Reshaping a nanobody against a stress-response A/B barrel protein

A proline in a short loop between two helices is the landmark of this site on the target, a stress-response A/B barrel domain-containing protein. The starting nanobody gathers CDR1 and CDR2 around that ring, while CDR3 reaches toward the second helix and a nearby strand. All structures and binding effects described here are predicted by computation, not measured in a laboratory.

The target sequence is: MIRHLGGFKFKDETTPEQIRYCFSELRAMVGQLPGLLKIEHGPHKSDEGLDEGLEHVFCMTFDSFESRDAYLPHPIHMERVELFGLYLERAIVLDFEPTPECTAAL

The starting nanobody is: QVQLQESGGGLVQAGGSLRLSCAASGRTDSINVMGWFRQAPGKEREFVAAVNLKSGITYYADSVKGRFTISRDNAKNTVFLQMNSLKPEDTAVYYCAGYVFDSSSGNRKDGLYWGKGTQVTVSS

The two are predicted to dock like this:
Amino acid sequence: MIRHLGGFKFKDETTPEQIRYCFSELRAMVGQLPGLLKIEHGPHKSDEGLDEGLEHVFCMTFDSFESRDAYLPHPIHMERVELFGLYLERAIVLDFEPTPECTAAL
Amino acid sequence: QVQLQESGGGLVQAGGSLRLSCAASGRTDSINVMGWFRQAPGKEREFVAAVNLKSGITYYADSVKGRFTISRDNAKNTVFLQMNSLKPEDTAVYYCAGYVFDSSSGNRKDGLYWGKGTQVTVSS
């Protein structure tokens, strides 16, 4: 399974209501995109200061890199990119595949 | 630091064809998706078509399926929109869009980049 994760900093003038709307539209993608299994998001909660000023975090779980690649040009995604672009100052996105050999758990 | 330049717009009669081009320059190796949006006067900008530059996967708006074809050249930093069977409702400014995303290294300017737009006018 693939993790498509990242962080956002919204423009200073972006309101909490606008942020909530952006994330409600992000969540609405579940069930509309083949291979998108889950979306999680929340405000940044660390005091470590290693956040590069990013204020919100998201993680999307895809069943494969193929499904992630199909998501990128999909109109549902491109429409959300346009929406977030009204309000974002900066974004960072990172992808990886957690495998059994790259996983440790209790 | 990605620049997008559209070309190929113009005036055409209904039923005719046009081919739009969008050339990307600057830090183009970080562009993962290129596509087209359009905006008619008094309307919101709407999605037309996009292609994943790595996989070649394409998507089209329902209103253009079967009439428009998005493609890329072998250099992979130029995309084309072949517009056939044009209708008066296709009249709009067409904007090239590029989605910059670099999962292998931090990129300060990930996001959506826009061209200046090119006018397409379809007369009846």

Residues are numbered sequentially along each chain, not by an antibody scheme. Mutations are always in the nanobody, and the residues they touch are the target's. Each mutant is compared with the parent sequence, the best design up to that point.

The first mutant combines N107L and L112W in CDR3, where N107 has no steady partner and L112 only grazes M78, V81 and E82 on the target's helix. Predicted binding is reduced. The mutant cannot be placed reliably; tryptophan may be too bulky beside the helix, but either mutation could be responsible.

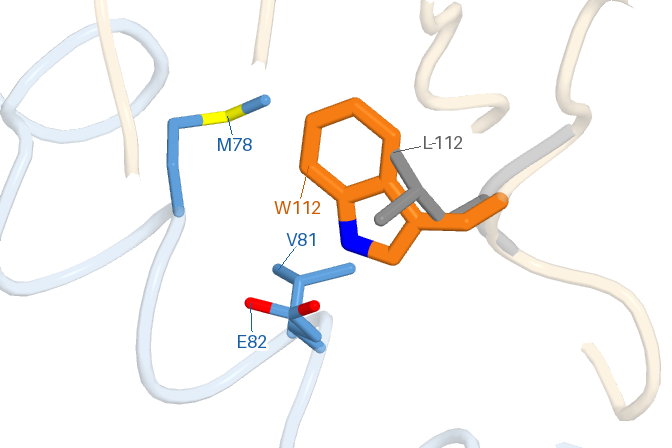
L112W near target M78, V81 and E82, with the mutant laid onto the earlier pose, the old side chain gray, the new one orange and target residues blue. Dashes in these pictures mark polar contacts in a single prediction; a bond that most other predictions lack is treated as absent in the text.

Y59W enlarges a CDR2 tyrosine that lies against the landmark P73 and its neighbors H74 and P75. Predicted binding is essentially unchanged, and the tyrosine stays. Tryptophan keeps those contacts and adds a hydrogen bond to the A70 backbone, suggesting that either aromatic face suits these rings.

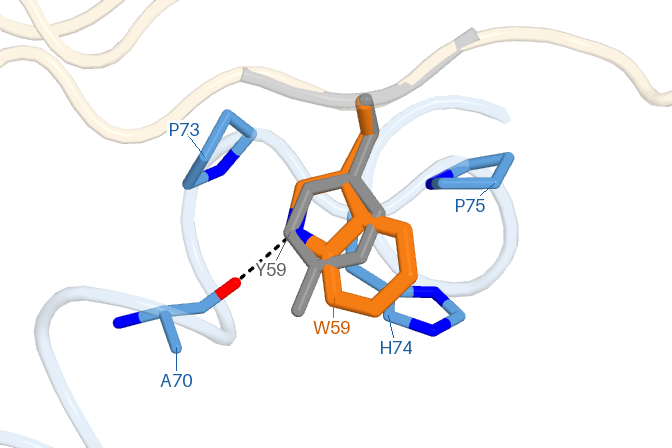
Y59W with target A70, P73, H74 and P75.

Next come V33F and N52T. V33 in CDR1 nestles against L72, P73 and M78, while N52 in CDR2 touches P73 and hydrogen bonds to the D69 backbone. This mutant is expected to be a weaker binder. Its position is uncertain, perhaps because phenylalanine crowds the valine's space or because threonine cannot replace the asparagine.

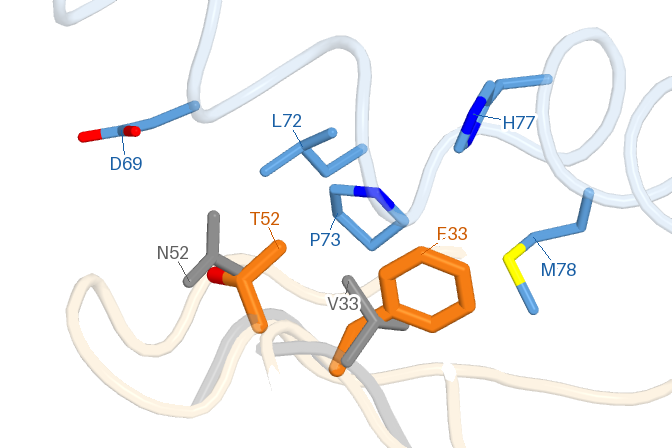
V33F and N52T, laid onto the earlier pose, with target D69, L72, P73, H77 and M78.

T58A in CDR2 and K109F in CDR3 replace two residues without steady target contacts. Predicted binding is improved, and this becomes the parent sequence. A58 stays out of contact, but F109 settles against V81, G85 and L88, and its backbone hydrogen bonds to that of E89. Meanwhile N52 loses its hold on D69 and P73, and I57 leaves A70. The new CDR3 contact is a plausible source of the gain, though the two mutations are not separated.

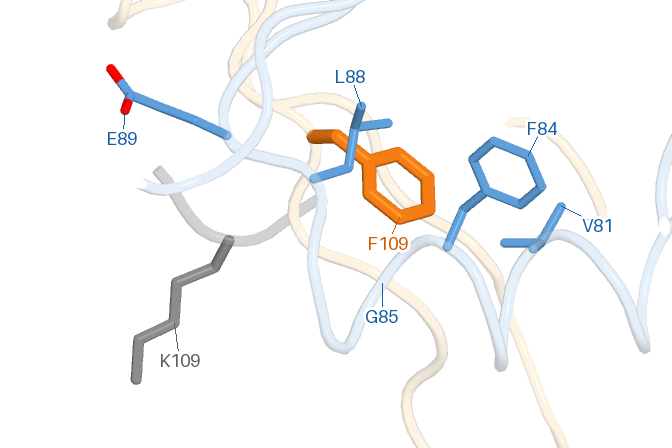
K109F with target V81, F84, G85, L88 and E89, the old binder laid onto the new pose.

L112D puts a carboxylate in place of a leucine that now rests on E82. It is predicted to destabilize the complex, and no dependable pose emerges. Losing a nonpolar surface and bringing two negative charges together are both likely costs.

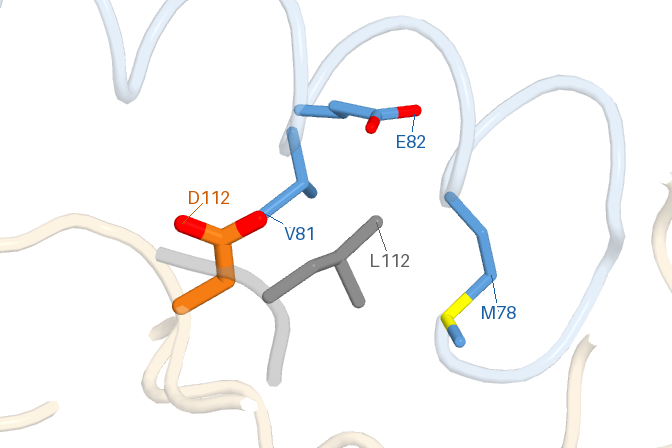
L112D beside target M78, V81 and E82.

V33I and A50F enlarge the valine against L72, P73 and M78 and the CDR2 alanine against P73. Predicted binding is sharply reduced. With no trustworthy placement to inspect, my inference is that the space around the proline cannot take the combined bulk.

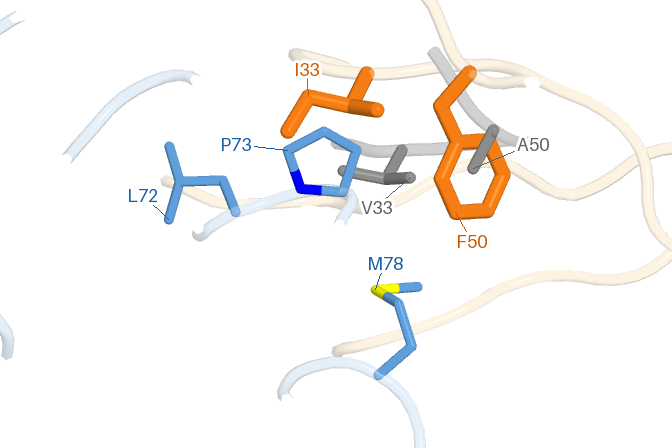
V33I and A50F around target L72, P73 and M78.

F109R replaces the ring lying on V81, G85 and L88, and L112I reshapes the leucine on E82. The pair is expected to bind more weakly. The pose is unresolved; arginine may suit that nonpolar patch poorly, but the isoleucine could matter as much.

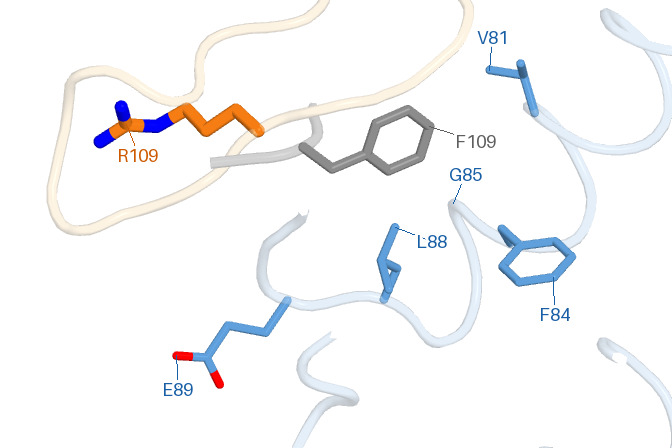
F109R, laid onto the earlier pose, with target V81, F84, G85, L88 and E89.

I57K changes the CDR2 residue touching D69, and L112V shortens the one touching E82. A much weaker binder is predicted, without a convincing pose. Lysine might seem a natural partner for aspartate, but any benefit does not show in this combination.

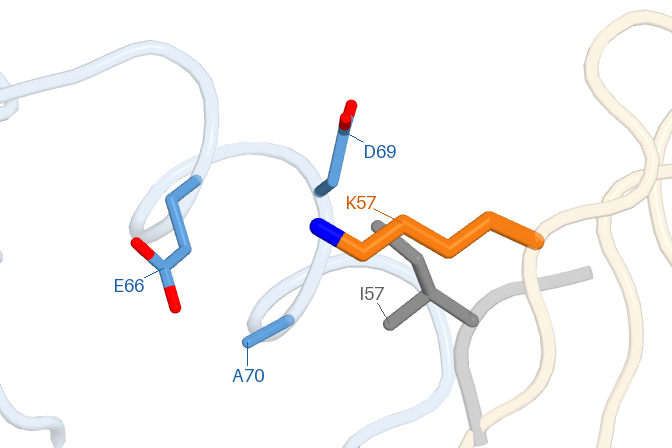
I57K near target E66, D69 and A70.

N52S shortens a residue now only brushing L72 and P73, while F109A removes the ring from V81, G85 and L88. Predicted binding stays about level, so the parent sequence is retained. S52 touches P73, and A109 merely skims A91, without the E89 backbone bond. I57 gains A70 and P73, Y59 trades its hydrogen bond to H74 for one to the A70 backbone, and F101 leaves A91. The CDR2 gains may offset the CDR3 losses; the phenylalanine is evidently not indispensable.

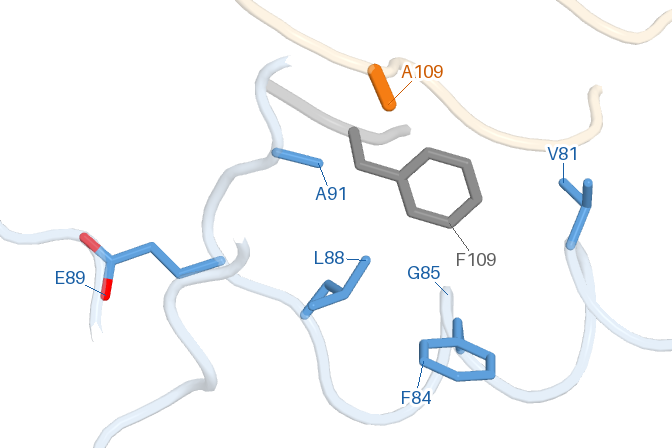
F109A with target V81, F84, G85, L88, E89 and A91.

I57S trims the residue on D69, and D110L replaces a CDR3 aspartate with no steady partner. Together they are predicted to stabilize the complex, and both are carried forward. S57 still touches D69 and L110 has no lasting contact, but N107 now reaches I92, and F109 adds F84 and R90. The benefit may be indirect, through better seating of CDR3, and cannot be assigned to one mutation.

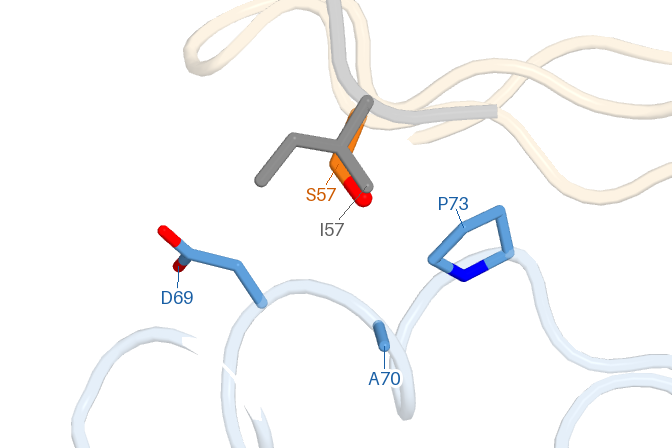
I57S with target D69, A70 and P73.

N107D and L112S follow. N107 touches I92 and shares a backbone hydrogen bond with A91, while L112 covers V81 and E82. Predicted binding is reduced. D107 disengages, and S112 hydrogen bonds to E82 but gives up V81. Y99 moves from H77 toward M78 and E82, V33 loses L72, and F109 loses F84. The new hydrogen bond apparently does not repay the lost packing and strand contact.

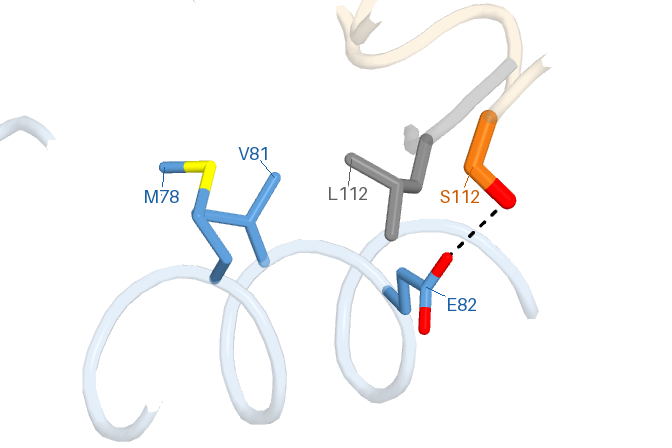
L112S beside target M78, V81 and E82.

Y59R replaces the tyrosine that covers P73 to P75 and hydrogen bonds to H74, while G111I adds a side chain where CDR3 passes lightly over V81 and G85. This mutant is expected to be a far weaker binder. Its docking is unreliable, and either the missing aromatic ring or crowding at the glycine could explain that.

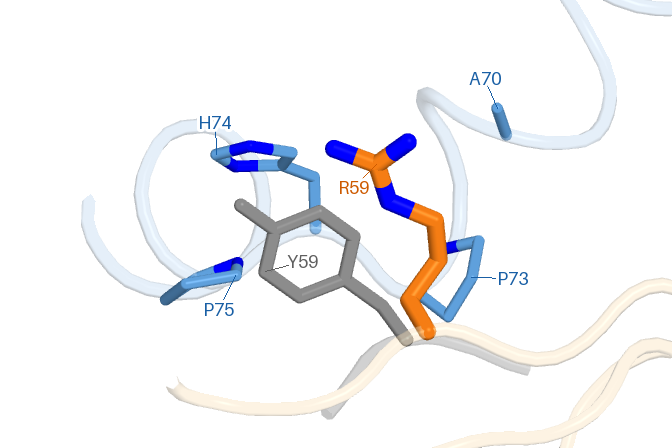
Y59R with target A70, P73, H74 and P75.

Y59D changes that same tyrosine on P73, H74 and P75 by itself. It is predicted to destabilize the complex severely. Aspartate still touches H74 and P75 but loses P73 and the hydrogen bond. S57 leaves D69 and N107 leaves the strand, despite new contacts from F47, N52 and W114. Given that tryptophan was tolerated, a broad aromatic face seems to be what matters here.

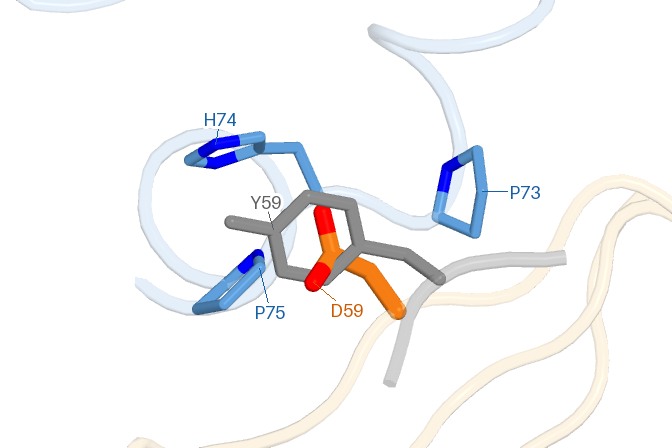
Y59D against target P73, H74 and P75.

N52E lengthens and charges the residue brushing L72 and P73. A weaker binder is expected. The glutamate does reach L72, but it probably pays for placing a charge by nonpolar residues and near the target's D69.

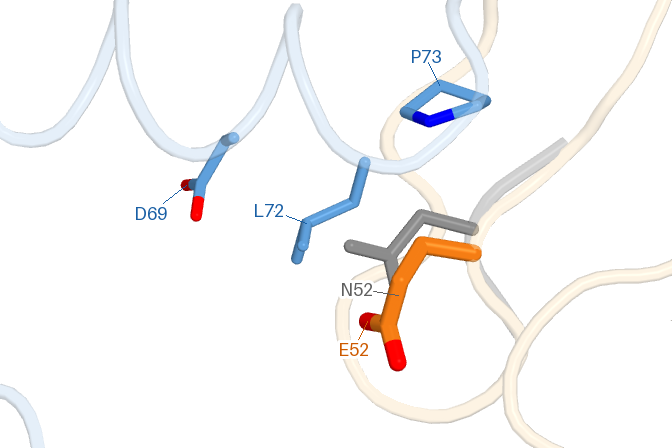
N52E near target D69, L72 and P73.

G106R alters a CDR3 glycine that skims R90, and F109L replaces the ring touching V81, F84, G85, L88 and R90. Predicted binding is greatly reduced. Neither new residue holds a steady contact, the E89 backbone bond goes, and N107 loses A91 and I92. Since alanine at 109 was tolerated in another pairing, I suspect the arginine, which removes glycine's flexibility and adds charge near R90, though it is not tested alone.

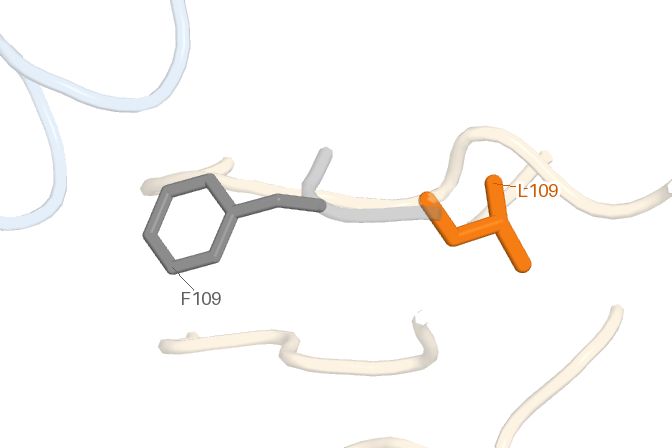
F109L, with the old binder laid onto the new pose and no target residue close enough to draw.

N32E adds a negative charge to CDR1 at a position with no steady target contact. Predicted binding is improved, making this the parent sequence. E32 has no steady partner either, and F109 loses R90, so the contacts do not explain the gain.

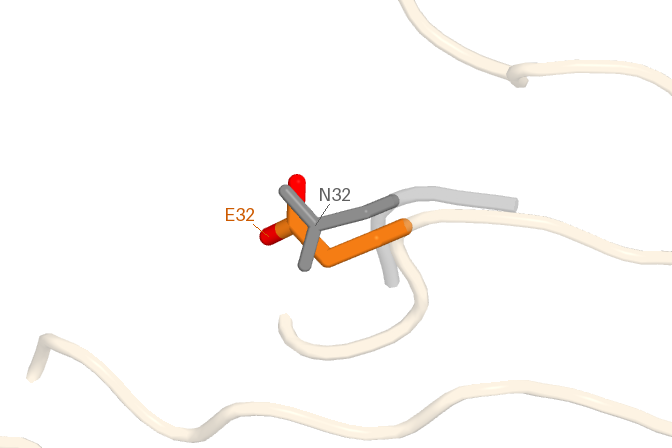
N32E, with no target residue close enough to draw.

N52V and G106W change two residues at the fringe, the first brushing L72 and P73, the second R90. The pair is predicted to destabilize the complex markedly. V52 sits against L72 and P73, W106 only grazes the target's E52 and R90, and L112 gains M78. These added contacts do not account for the loss, which may again reflect a need for glycine at 106.

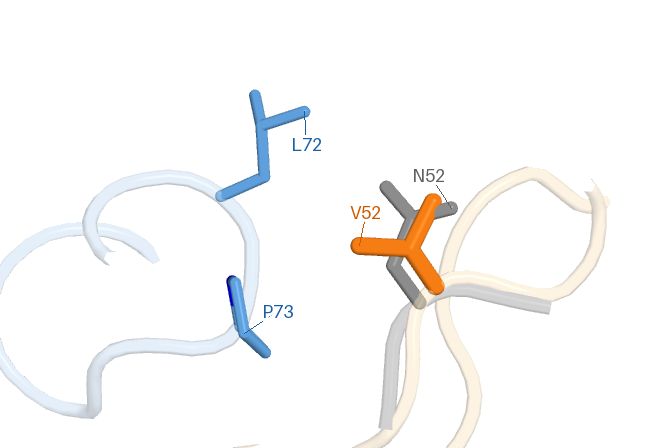
N52V against target L72 and P73.

A50P replaces the alanine on P73, and L112I the leucine on V81 and E82. Predicted binding is reduced, and the nanobody shifts. P50 keeps P73, but I112 retains only E82. Framework F37 loses M78, Y59 its bond to H74 and Y99 its contact with H77, while N52 gains L72 and Y99 gains M78 and E82. Either a constrained backbone or the altered branching could unsettle the fit.

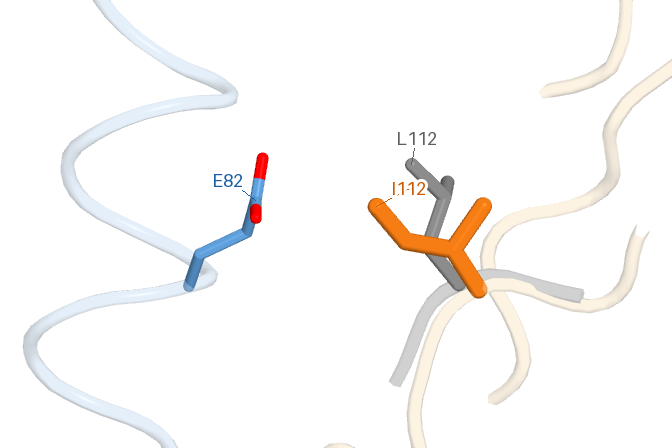
L112I beside target E82, with the old binder laid onto the new pose.

The best design carries N32E, I57S, T58A, K109F and D110L. It is expected to be a far stronger binder than the start, and its interface is modelled with confidence.

Its sequence is: QVQLQESGGGLVQAGGSLRLSCAASGRTDSIEVMGWFRQAPGKEREFVAAVNLKSGSAYYADSVKGRFTISRDNAKNTVFLQMNSLKPEDTAVYYCAGYVFDSSSGNRFLGLYWGKGTQVTVSS

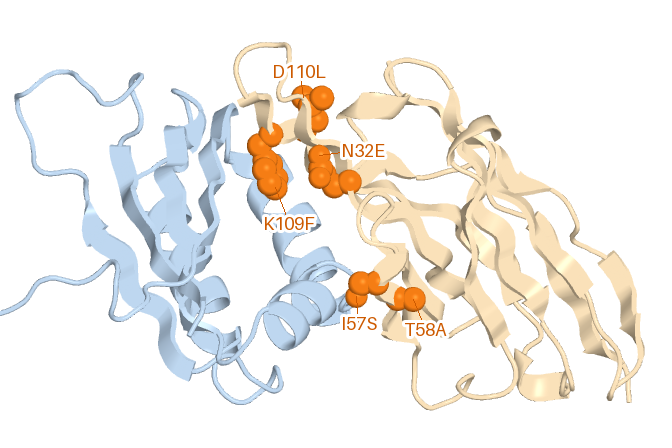
The final complex, with the target pale blue, the nanobody pale orange and side chains that differ from the start as orange spheres.

The predictions favor an aromatic residue at nanobody position 59, covering target P73 to P75, with compact V33 and A50 beside P73 and serine at 57 hydrogen bonding to the D69 backbone. Along the target's helix they favor keeping leucine at 112 on V81 and E82: every mutant replacing it fares worse, although only aspartate is tested alone. In the final model, Y99 lies on H77 and V81, framework F37 and F47 cover M78 and P75, and E82 takes a salt bridge from R45 and a hydrogen bond from W114.

Toward the strand, the favored CDR3 bonds through its backbone at 107 and 109 to target A91 and E89, with phenylalanine at 109 a good, if not obligatory, cover for V81, F84, G85 and L88. Glutamate at 32 is favored for no visible reason. The predictions argue against acidic residues at 52, 59 and 112 and, less directly because those mutations come in pairs, against added bulk at 33 and 50 or large side chains in place of G106 and G111.